Student: The target is a PASTA domain-containing protein from a Clostridiales bacterium.

Target sequence: MYDLLGLHLKDAKKLLSKNGLKCEVIETGPINNIQDGYLRIIKQELLEDKYLLTVCKIPDAYRKDG

Starting antibody Fv: VH: QVQLVQSGAEVKKPGSSVKVSCKASGGTIRNYAISWVRQAPGQGLEWMGWIYRRYGAANYAQKFQGRVIITADESSNTAYMELNSLKSEDTAVYYCAKAPDAFVITGGQIYPSGFDIWGQGTMVTVSS VL: DIVLTQTPLSLPVSLGDQASISCRSSQSVPEYLDDILLHWYLQKPGQSPKLLIYKASDRDSGVPDRFSGSGSGTDFTLKISRVEAEDLGVYFCSQTDSNGQITFGAGTKLELK

The predicted pose of the binder on its target:
Amino acid sequence: MYDLLGLHLKDAKKLLSKNGLKCEVIETGPINNIQDGYLRIIKQELLEDKYLLTVCKIPDAYRKDG
Amino acid sequence: QVQLVQSGAEVKKPGSSVKVSCKASGGTIRNYAISWVRQAPGQGLEWMGWIYRRYGAANYAQKFQGRVIITADESSNTAYMELNSLKSEDTAVYYCAKAPDAFVITGGQIYPSGFDIWGQGTMVTVSS
Amino acid sequence: DIVLTQTPLSLPVSLGDQASISCRSSQSVPEYLDDILLHWYLQKPGQSPKLLIYKASDRDSGVPDRFSGSGSGTDFTLKISRVEAEDLGVYFCSQTDSNGQITFGAGTKLELK
């Protein structure tokens, strides 16, 4: 239903919560020490009553503040 | 909406095993962590473990490690809990319960959320 | 192992009272992406437990707004602003630790005086 690809996870969670929808977060990508990186949605799937949101930490150089 | 319907009450002898089933309808069991929780008469709730077929994962409470086997059959949309080497203190109501979502770390731990749907419970009585 | 200590174990009330139930954890309850893995259930006599509050403060679908949850770290509270007859029963908190182990508090019985 919603197109969440490329959104920051926080923004997607707010949108889904406002609409009474649940999400399951799958963290992938390099597990490195990018401490001030942020999580972006790189894959989404709608399963029955929840969104599966695959997220990845990305470096600050590509970061967008919401 | 998801519903969980469990198998009927059982009376068992010490040293035997019990296998309780939990059939889902209105949803696909593969897509949720399915937990087993028991409650001895007049007592609180005790988590036994969960299975999450989508991720090929299971987690067991340390107390039950080696005695409990939790499985799921996607073709019948049914989860099972088998408890071995029964003792009188295993007399309890056994519940299956589903978490709606989880936080999943690829290649790592899965953290299911709270249990939003519960089965009706299965009384297992262990007596000689 | 994380131990959840609920107080009081029994809470006698009159209908219309405000009720407050405490759940104290022996160690800080983990957070994942700002989600606190602490939840509240109500079990009415002869029934299965029912989710009320998840992630410390979020009401499950259909739960009246007279129920509220709060807290972080080790101290968590469930409040009922005006107790109704349908609220009577045993309340359990639960948490998931960093090893994925789930534990419940011993329960708080909300009952009429």
């Amino acid at each position: 239903m919603y197109d969440l690809l490329g959104l920051h996870l926080k923004d997607a969670k707010k949108l889904l919560s406002k609409n009474g929808l649940k999400c399951e977060v799958i963290e992938t990508g390099p597990i490195n020490n990018i401490q001030d990186g942020y999580l972006r949605i790189i894959k989404q799937e709608l399963l029955e009553d929840k969104y599966l949101l695959t997220v990845c930490k990305i470096p600050d150089a590509y970061r967008k503040d919401g | 909406q998801v519903q969980l319907v469990q198998s009927g009450a059982e009376v068992k002898k010490p040293g035997s095993s019990v296998k309780v089933s939990c059939k889902a309808s209105g949803g696909t069991i593969r897509n949720y962590a399915i937990s087993w929780v028991r409650q001895a008469p007049g007592q609180g709730l005790e988590w036994m473990g969960w299975i999450y077929r989508r991720y090929g994962a299971a987690n067991y409470a340390q107390k039950f490690q080696g005695r409990v086997i939790i499985t799921a059959d996607e073709s019948s949309n049914t989860a099972y809990m088998e408890l071995n080497s029964l003792k009188s203190e295993d007399t309890a109501v056994y519940y299956c319960a589903k978490a709606p979502d989880a936080f999943v770390i690829t290649g790592g731990q899965i953290y299911p959320s709270g249990f939003d749907i519960w089965g009706q419970g299965t009384m297992v009585t262990v007596s000689s | 192992d994380i131990v959840l200590t609920q107080t009081p174990l029994s809470l006698p009330v009159s209908l219309g009272d405000q009720a407050s139930i405490s759940c104290r954890s022996s160690q800080s309850v983990p957070e994942y992406l700002d989600d606190i893995l602490l939840h509240w259930y109500l079990q009415k006599p002869g029934q299965s437990p029912k989710l009320l509050i998840y992630k410390a403060s979020d009401r499950d679908s259909g739960v009246p707004d007279r129920f509220s949850g709060s807290g972080s770290g080790t101290d968590f509270t469930l409040k009922i602003s005006r107790v109704e007859a349908e609220d009577l029963g045993v309340y359990f908190c639960s948490q998931t630790d960093s090893n994925g182990q789930i534990t419940f508090g011993a329960g708080t019985k909300l009952e009429l005086k």

Tutor: All structures and effects on binding here come from computation, not measurement.

Student: Numbering each chain sequentially, round one is VH Y55R. What does it do?

Tutor: This CDR-H2 tyrosine hydrogen-bonds to target E24 and packs against E24 and I26. The mutant is predicted to bind more weakly. Arginine forms a salt bridge with E24 and still meets I26, but charge pairing apparently cannot replace the ring's packing on E24.

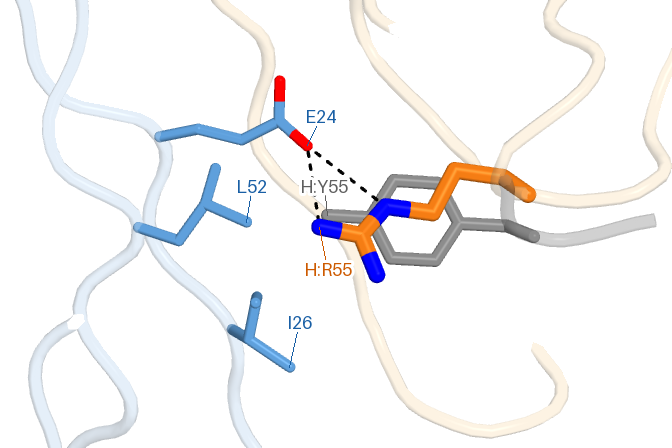
VH Y55R beside target E24, I26 and L52, with the old side chain gray, the new one orange and target residues blue. In every panel, a dashed line is a polar contact in that particular model; a bond that most other predictions lack is treated as absent in the text.

Student: What about VH N31Y, in CDR-H1?

Tutor: The asparagine rests on target L47, and its backbone hydrogen-bonds to K50. Predicted binding is about the same. Tyrosine keeps both contacts and adds packing on E48, while VH Y32 loses packing on target D49, perhaps an even trade.

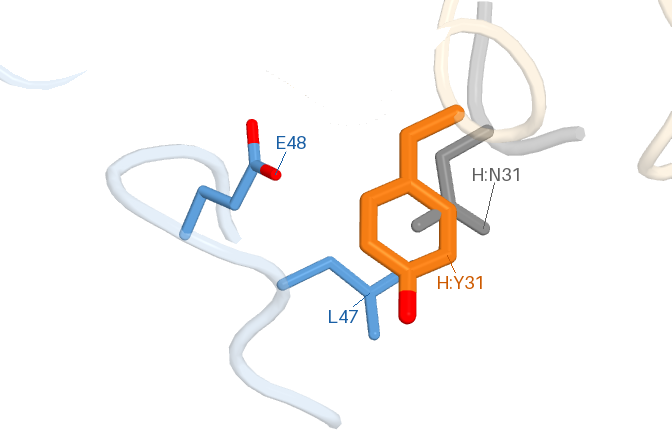
VH N31Y with target L47 and E48.

Student: And its neighbor, with VH Y32G?

Tutor: That tyrosine hydrogen-bonds to target E48 and D49 and lies against D49 and K50. Predicted binding is far weaker. Glycine only grazes K50, and VH T28 loses a hydrogen bond to target E48, so the ring probably anchors CDR-H1 on this target loop.

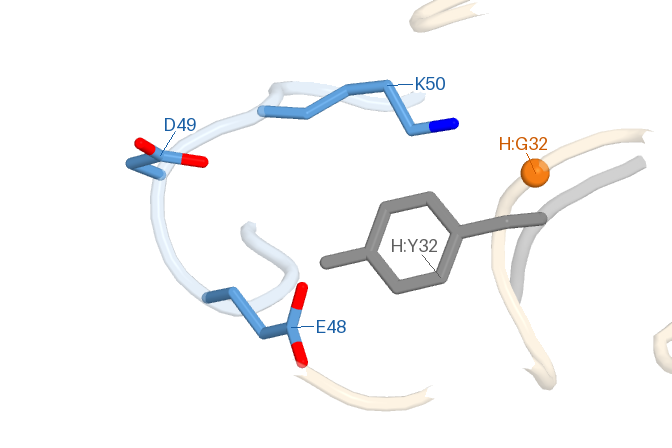
VH Y32G with target E48, D49 and K50.

Student: How does VH Y32V compare with the incumbent?

Tutor: It replaces the same tyrosine against target E48, D49 and K50, and it is predicted to bind more weakly. Valine makes no lasting target contact, and the VH T28 bond goes again. Its bulk may support the loop better than glycine, but it lacks tyrosine's reach and hydroxyl.

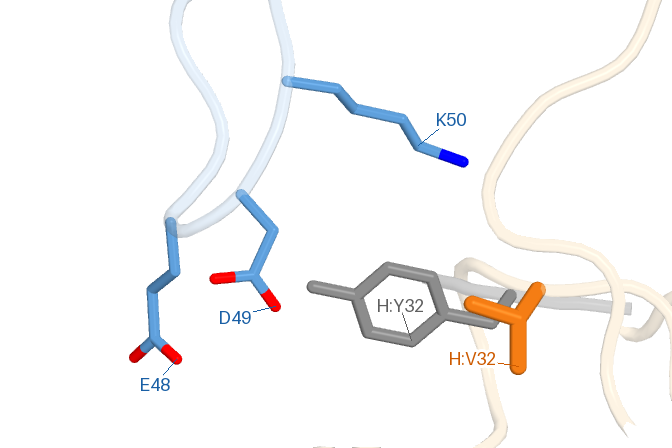
VH Y32V with target E48, D49 and K50.

Student: What happens with VH Y52K?

Tutor: This CDR-H2 tyrosine packs on target E24 and hydrogen-bonds to both E24 and K50. The mutant is predicted to bind much more weakly. Its placement on the target is too uncertain to read contacts from. Losing the ring, or putting a positive charge near K50, could be responsible.

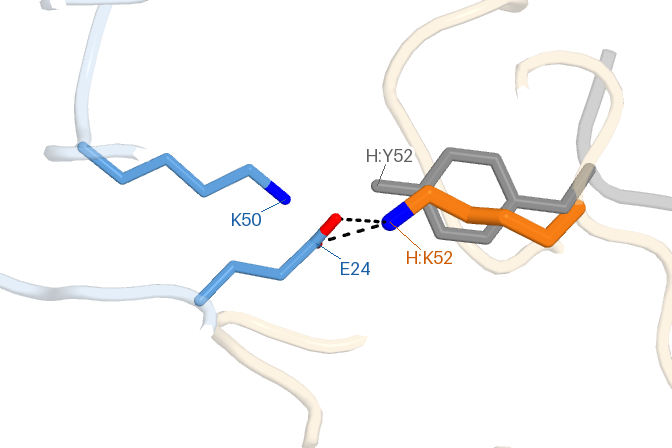
VH Y52K with target E24 and K50.

Student: What does VL D35V do?

Tutor: The aspartate, in CDR-L1, forms a salt bridge with K13 on a target helix. Predicted binding hardly changes. Valine only brushes K13, so the bridge seems dispensable, perhaps because water competes well for exposed charges.

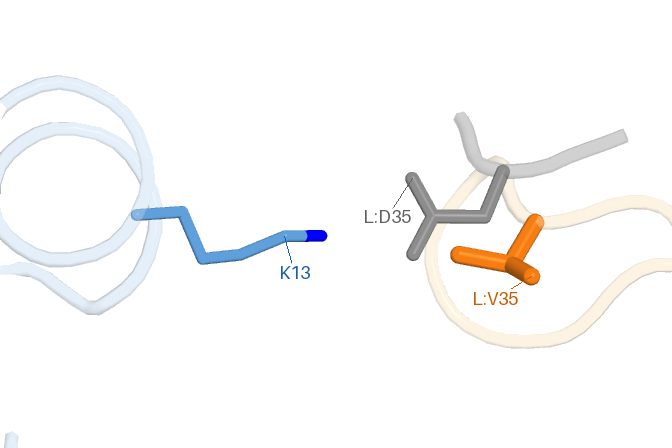
VL D35V with target K13.

Student: And VH T106R, in CDR-H3?

Tutor: The threonine hydrogen-bonds to the backbone of target E27, partly through its own backbone. The mutant is predicted to bind more tightly and becomes the incumbent. Those bonds drop out of this model, but arginine lies along target E27, T28 and I31. Its length probably helps by extending the interface onto the loop beyond the strand.

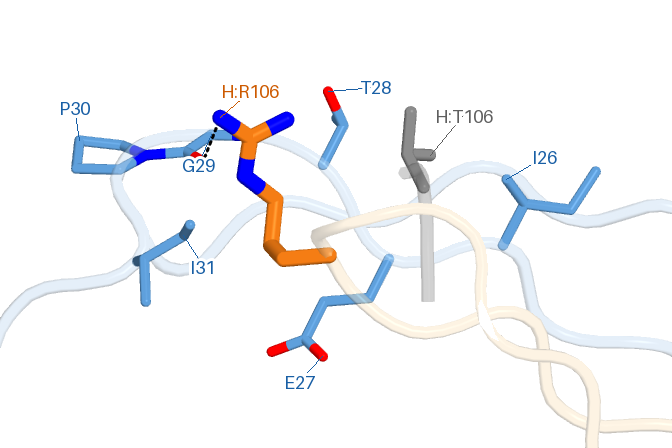
VH T106R with the target stretch from I26 to I31.

Student: With that arginine carried forward, what about VH Y52F?

Tutor: It removes the hydroxyl that bonds to target E24 and K50. Predicted binding stays about level with the incumbent's. Phenylalanine touches both only lightly, and VH R54 loses its salt bridge with target E45. The hydroxyl looks optional, and the ring may matter more for shaping the binding surface.

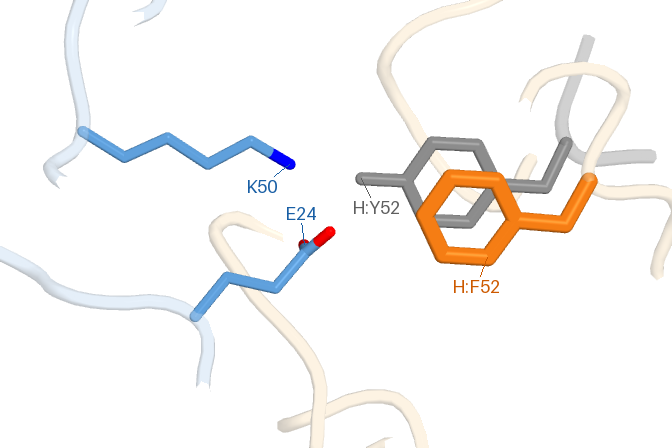
VH Y52F with target E24 and K50.

Student: How does VH A102H fare?

Tutor: This CDR-H3 alanine fits against target E24, and its backbone hydrogen-bonds to E24 and V25. Predicted binding is much weaker. Histidine loses those bonds and scarcely reaches C23 and E24. It is probably too bulky to let the two backbones meet.

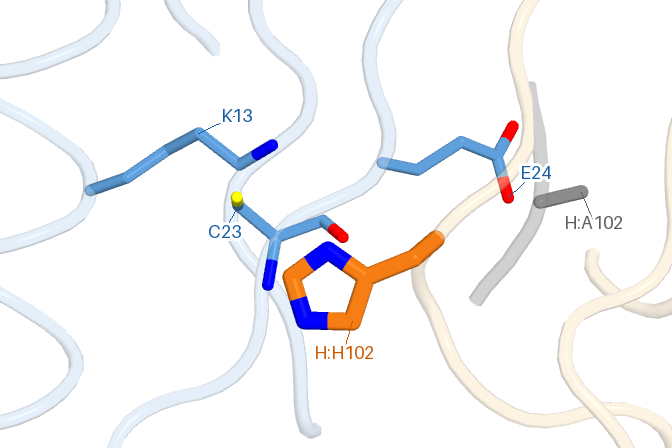
VH A102H with target K13, C23 and E24.

Student: What about VH T28N?

Tutor: The CDR-H1 threonine hydrogen-bonds to target E48 through both backbone and side chain. No real change in binding is predicted. Asparagine keeps only the backbone bond, suggesting that the hydroxyl adds little, though new bonds from CDR-H3 to target K50 and P30 may compensate.

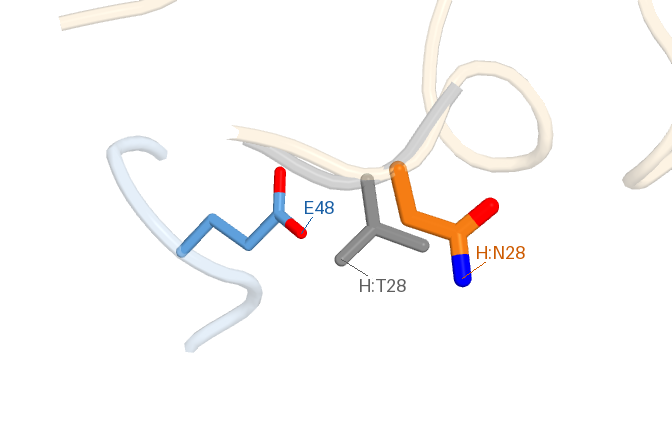
VH T28N with target E48.

Student: And VH P100G?

Tutor: The CDR-H3 proline leans on target K22. The mutant is predicted to bind about as well as the incumbent. Glycine largely gives up that packing, while VH K98 pairs with target D49 and VH D116 with target K22. These gains may be offset by VH D116 also nearing the like-charged D49.

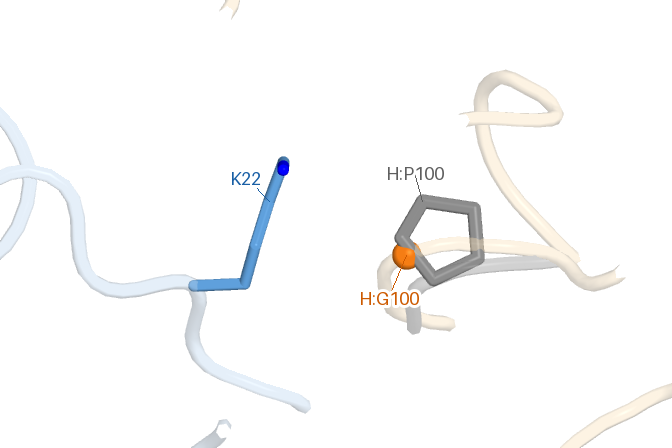
VH P100G with target K22.

Student: What does VH Y52Q give?

Tutor: Again the tyrosine contacting target E24 and K50 is replaced, and predicted binding is far weaker. Glutamine just skims E24, and VL D60 loses its salt bridge with target K22. Since phenylalanine is tolerated while lysine and glutamine are not, the position seems to need an aromatic ring, though direct contacts alone do not show why.

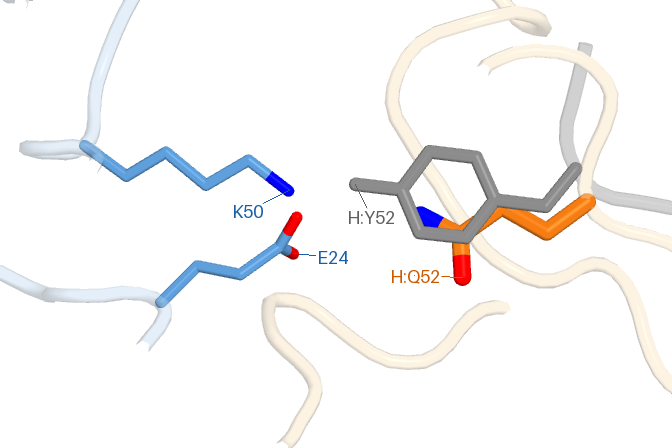
VH Y52Q with target E24 and K50.

Student: What about VH D101G?

Tutor: This CDR-H3 aspartate sits against target C23 and E24. Predicted binding is stronger, making this the new incumbent. Glycine hardly touches either, but VH R106 gains a hydrogen bond to the backbone of target P30, and VH D116 a salt bridge with target K22. Removing an acid beside E24 may relieve repulsion, or glycine may let the loop settle; this mutation cannot separate the two.

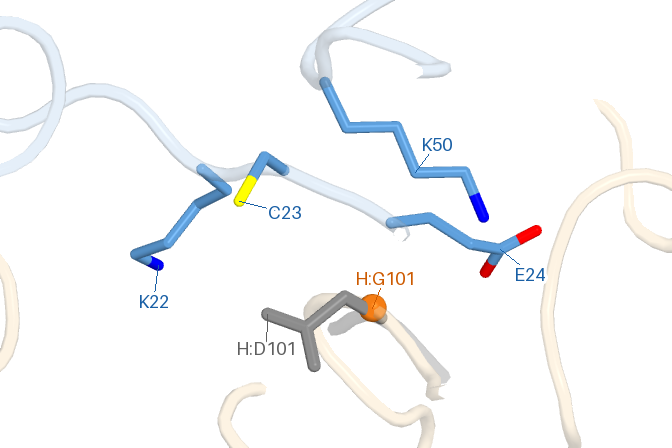
VH D101G with target K22, C23, E24 and K50.

Student: On top of VH T106R and D101G, what does VH P100A do?

Tutor: The proline still packs on target K22, and predicted binding is essentially unchanged without it. Alanine keeps that contact. Together with the glycine result, this suggests that proline's rigidity is not required.

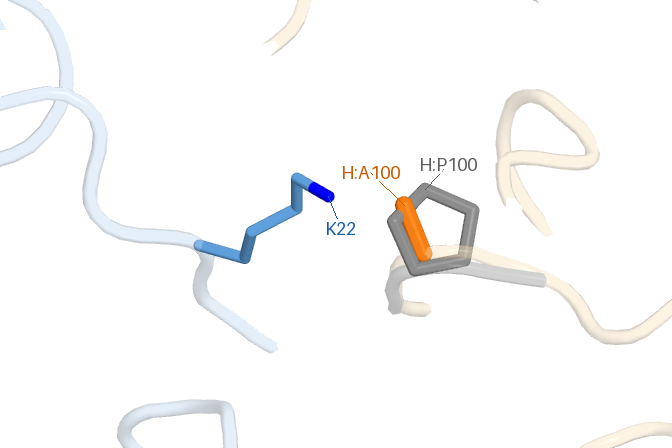
VH P100A with target K22.

Student: And VL Y32K?

Tutor: This CDR-L1 tyrosine has no consistent contact with the target. Predicted binding remains similar. Lysine makes none either, which probably explains the tolerance, although the salt bridge from VH D116 to target K22 disappears.

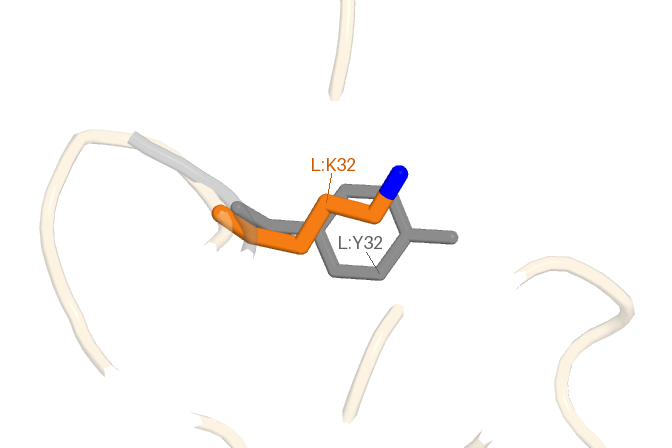
VL Y32K, with no target residue near enough to draw.

Student: How does VH N31Y do on the present incumbent?

Tutor: Here the asparagine hydrogen-bonds to target E48, besides its packing on L47 and backbone bond to K50. Once more, predicted binding is about equal. Tyrosine exchanges the E48 bond for packing and keeps the rest, while VH R54 loses its bridge to target E45. The extra surface seems to bring no net benefit.

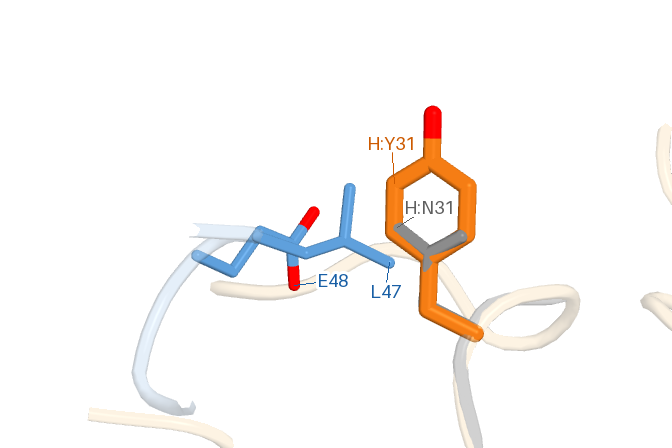
VH N31Y with target L47 and E48.

Student: What about VL D34G?

Tutor: The CDR-L1 aspartate makes only glancing contact with target K13. The mutant is predicted to bind much as the incumbent does. Glycine is just as marginal, so the side chain probably contributes little.

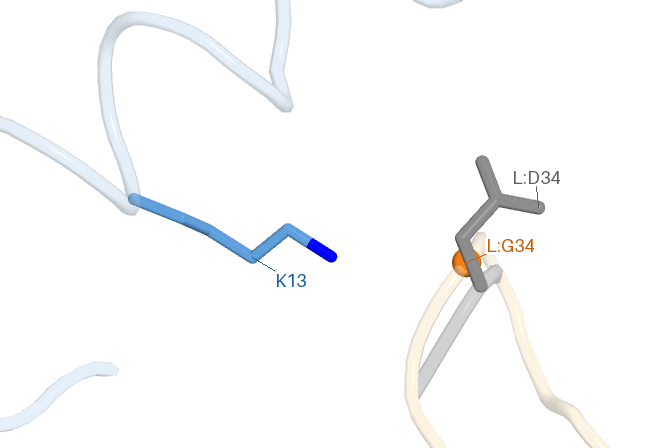
VL D34G with target K13.

Student: And VH N31L?

Tutor: It replaces the asparagine that meets target L47, E48 and K50, and predicted binding holds roughly steady. Leucine packs on L47 and E48 and keeps the backbone bond to K50, while VH R54 loses contact with target E45 and L47. All the residues tried here make that backbone bond, which may be why they are interchangeable.

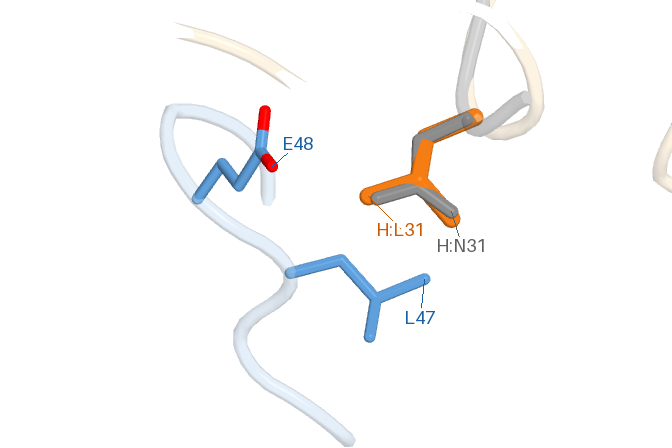
VH N31L with target L47 and E48.

Student: Which design is best overall?

Tutor: The one carrying VH T106R and VH D101G. It is predicted to bind more tightly than the starting Fv, and its interface is modelled with confidence.

Final sequence: VH: QVQLVQSGAEVKKPGSSVKVSCKASGGTIRNYAISWVRQAPGQGLEWMGWIYRRYGAANYAQKFQGRVIITADESSNTAYMELNSLKSEDTAVYYCAKAPGAFVIRGGQIYPSGFDIWGQGTMVTVSS VL: DIVLTQTPLSLPVSLGDQASISCRSSQSVPEYLDDILLHWYLQKPGQSPKLLIYKASDRDSGVPDRFSGSGSGTDFTLKISRVEAEDLGVYFCSQTDSNGQITFGAGTKLELK

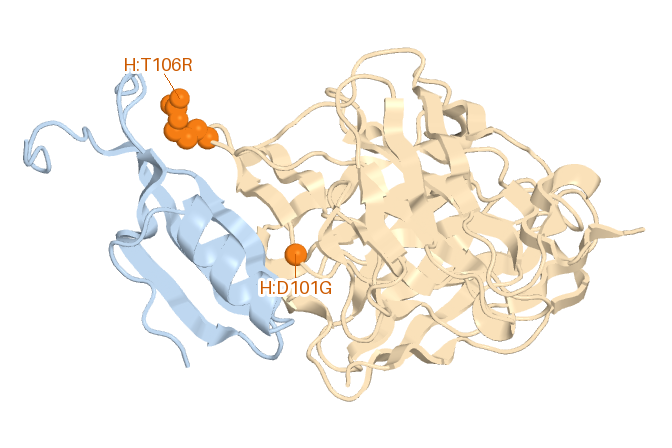
The final complex, with the target pale blue, the binder pale orange and side chains that differ from the start as orange spheres.

Student: So what does this target want from a binder?

Tutor: The predictions favor a CDR-H3 that pairs backbone to backbone with the target strand at V25 and E27, through VH A102 and V104. Around that pairing, they favor a small residue at VH 102, glycine over aspartate at VH 101 beside target E24, and arginine at VH 106 reaching along target E27 to P30.

They also favor aromatic side chains nearby: tyrosine at VH 32 against target E48, D49 and K50, tyrosine or phenylalanine at VH 52 near target E24 and K50, and tyrosine at VH 55 on target E24. VH 28, 31 and 100 and VL 32, 34 and 35 tolerate the substitutions tried, without predicted gain.

The changes to avoid, as modelled, are adding bulk at VH 102, shrinking VH Y32, and trading the rings at VH 52 or 55 for flexible polar or charged side chains, even when a salt bridge is on offer.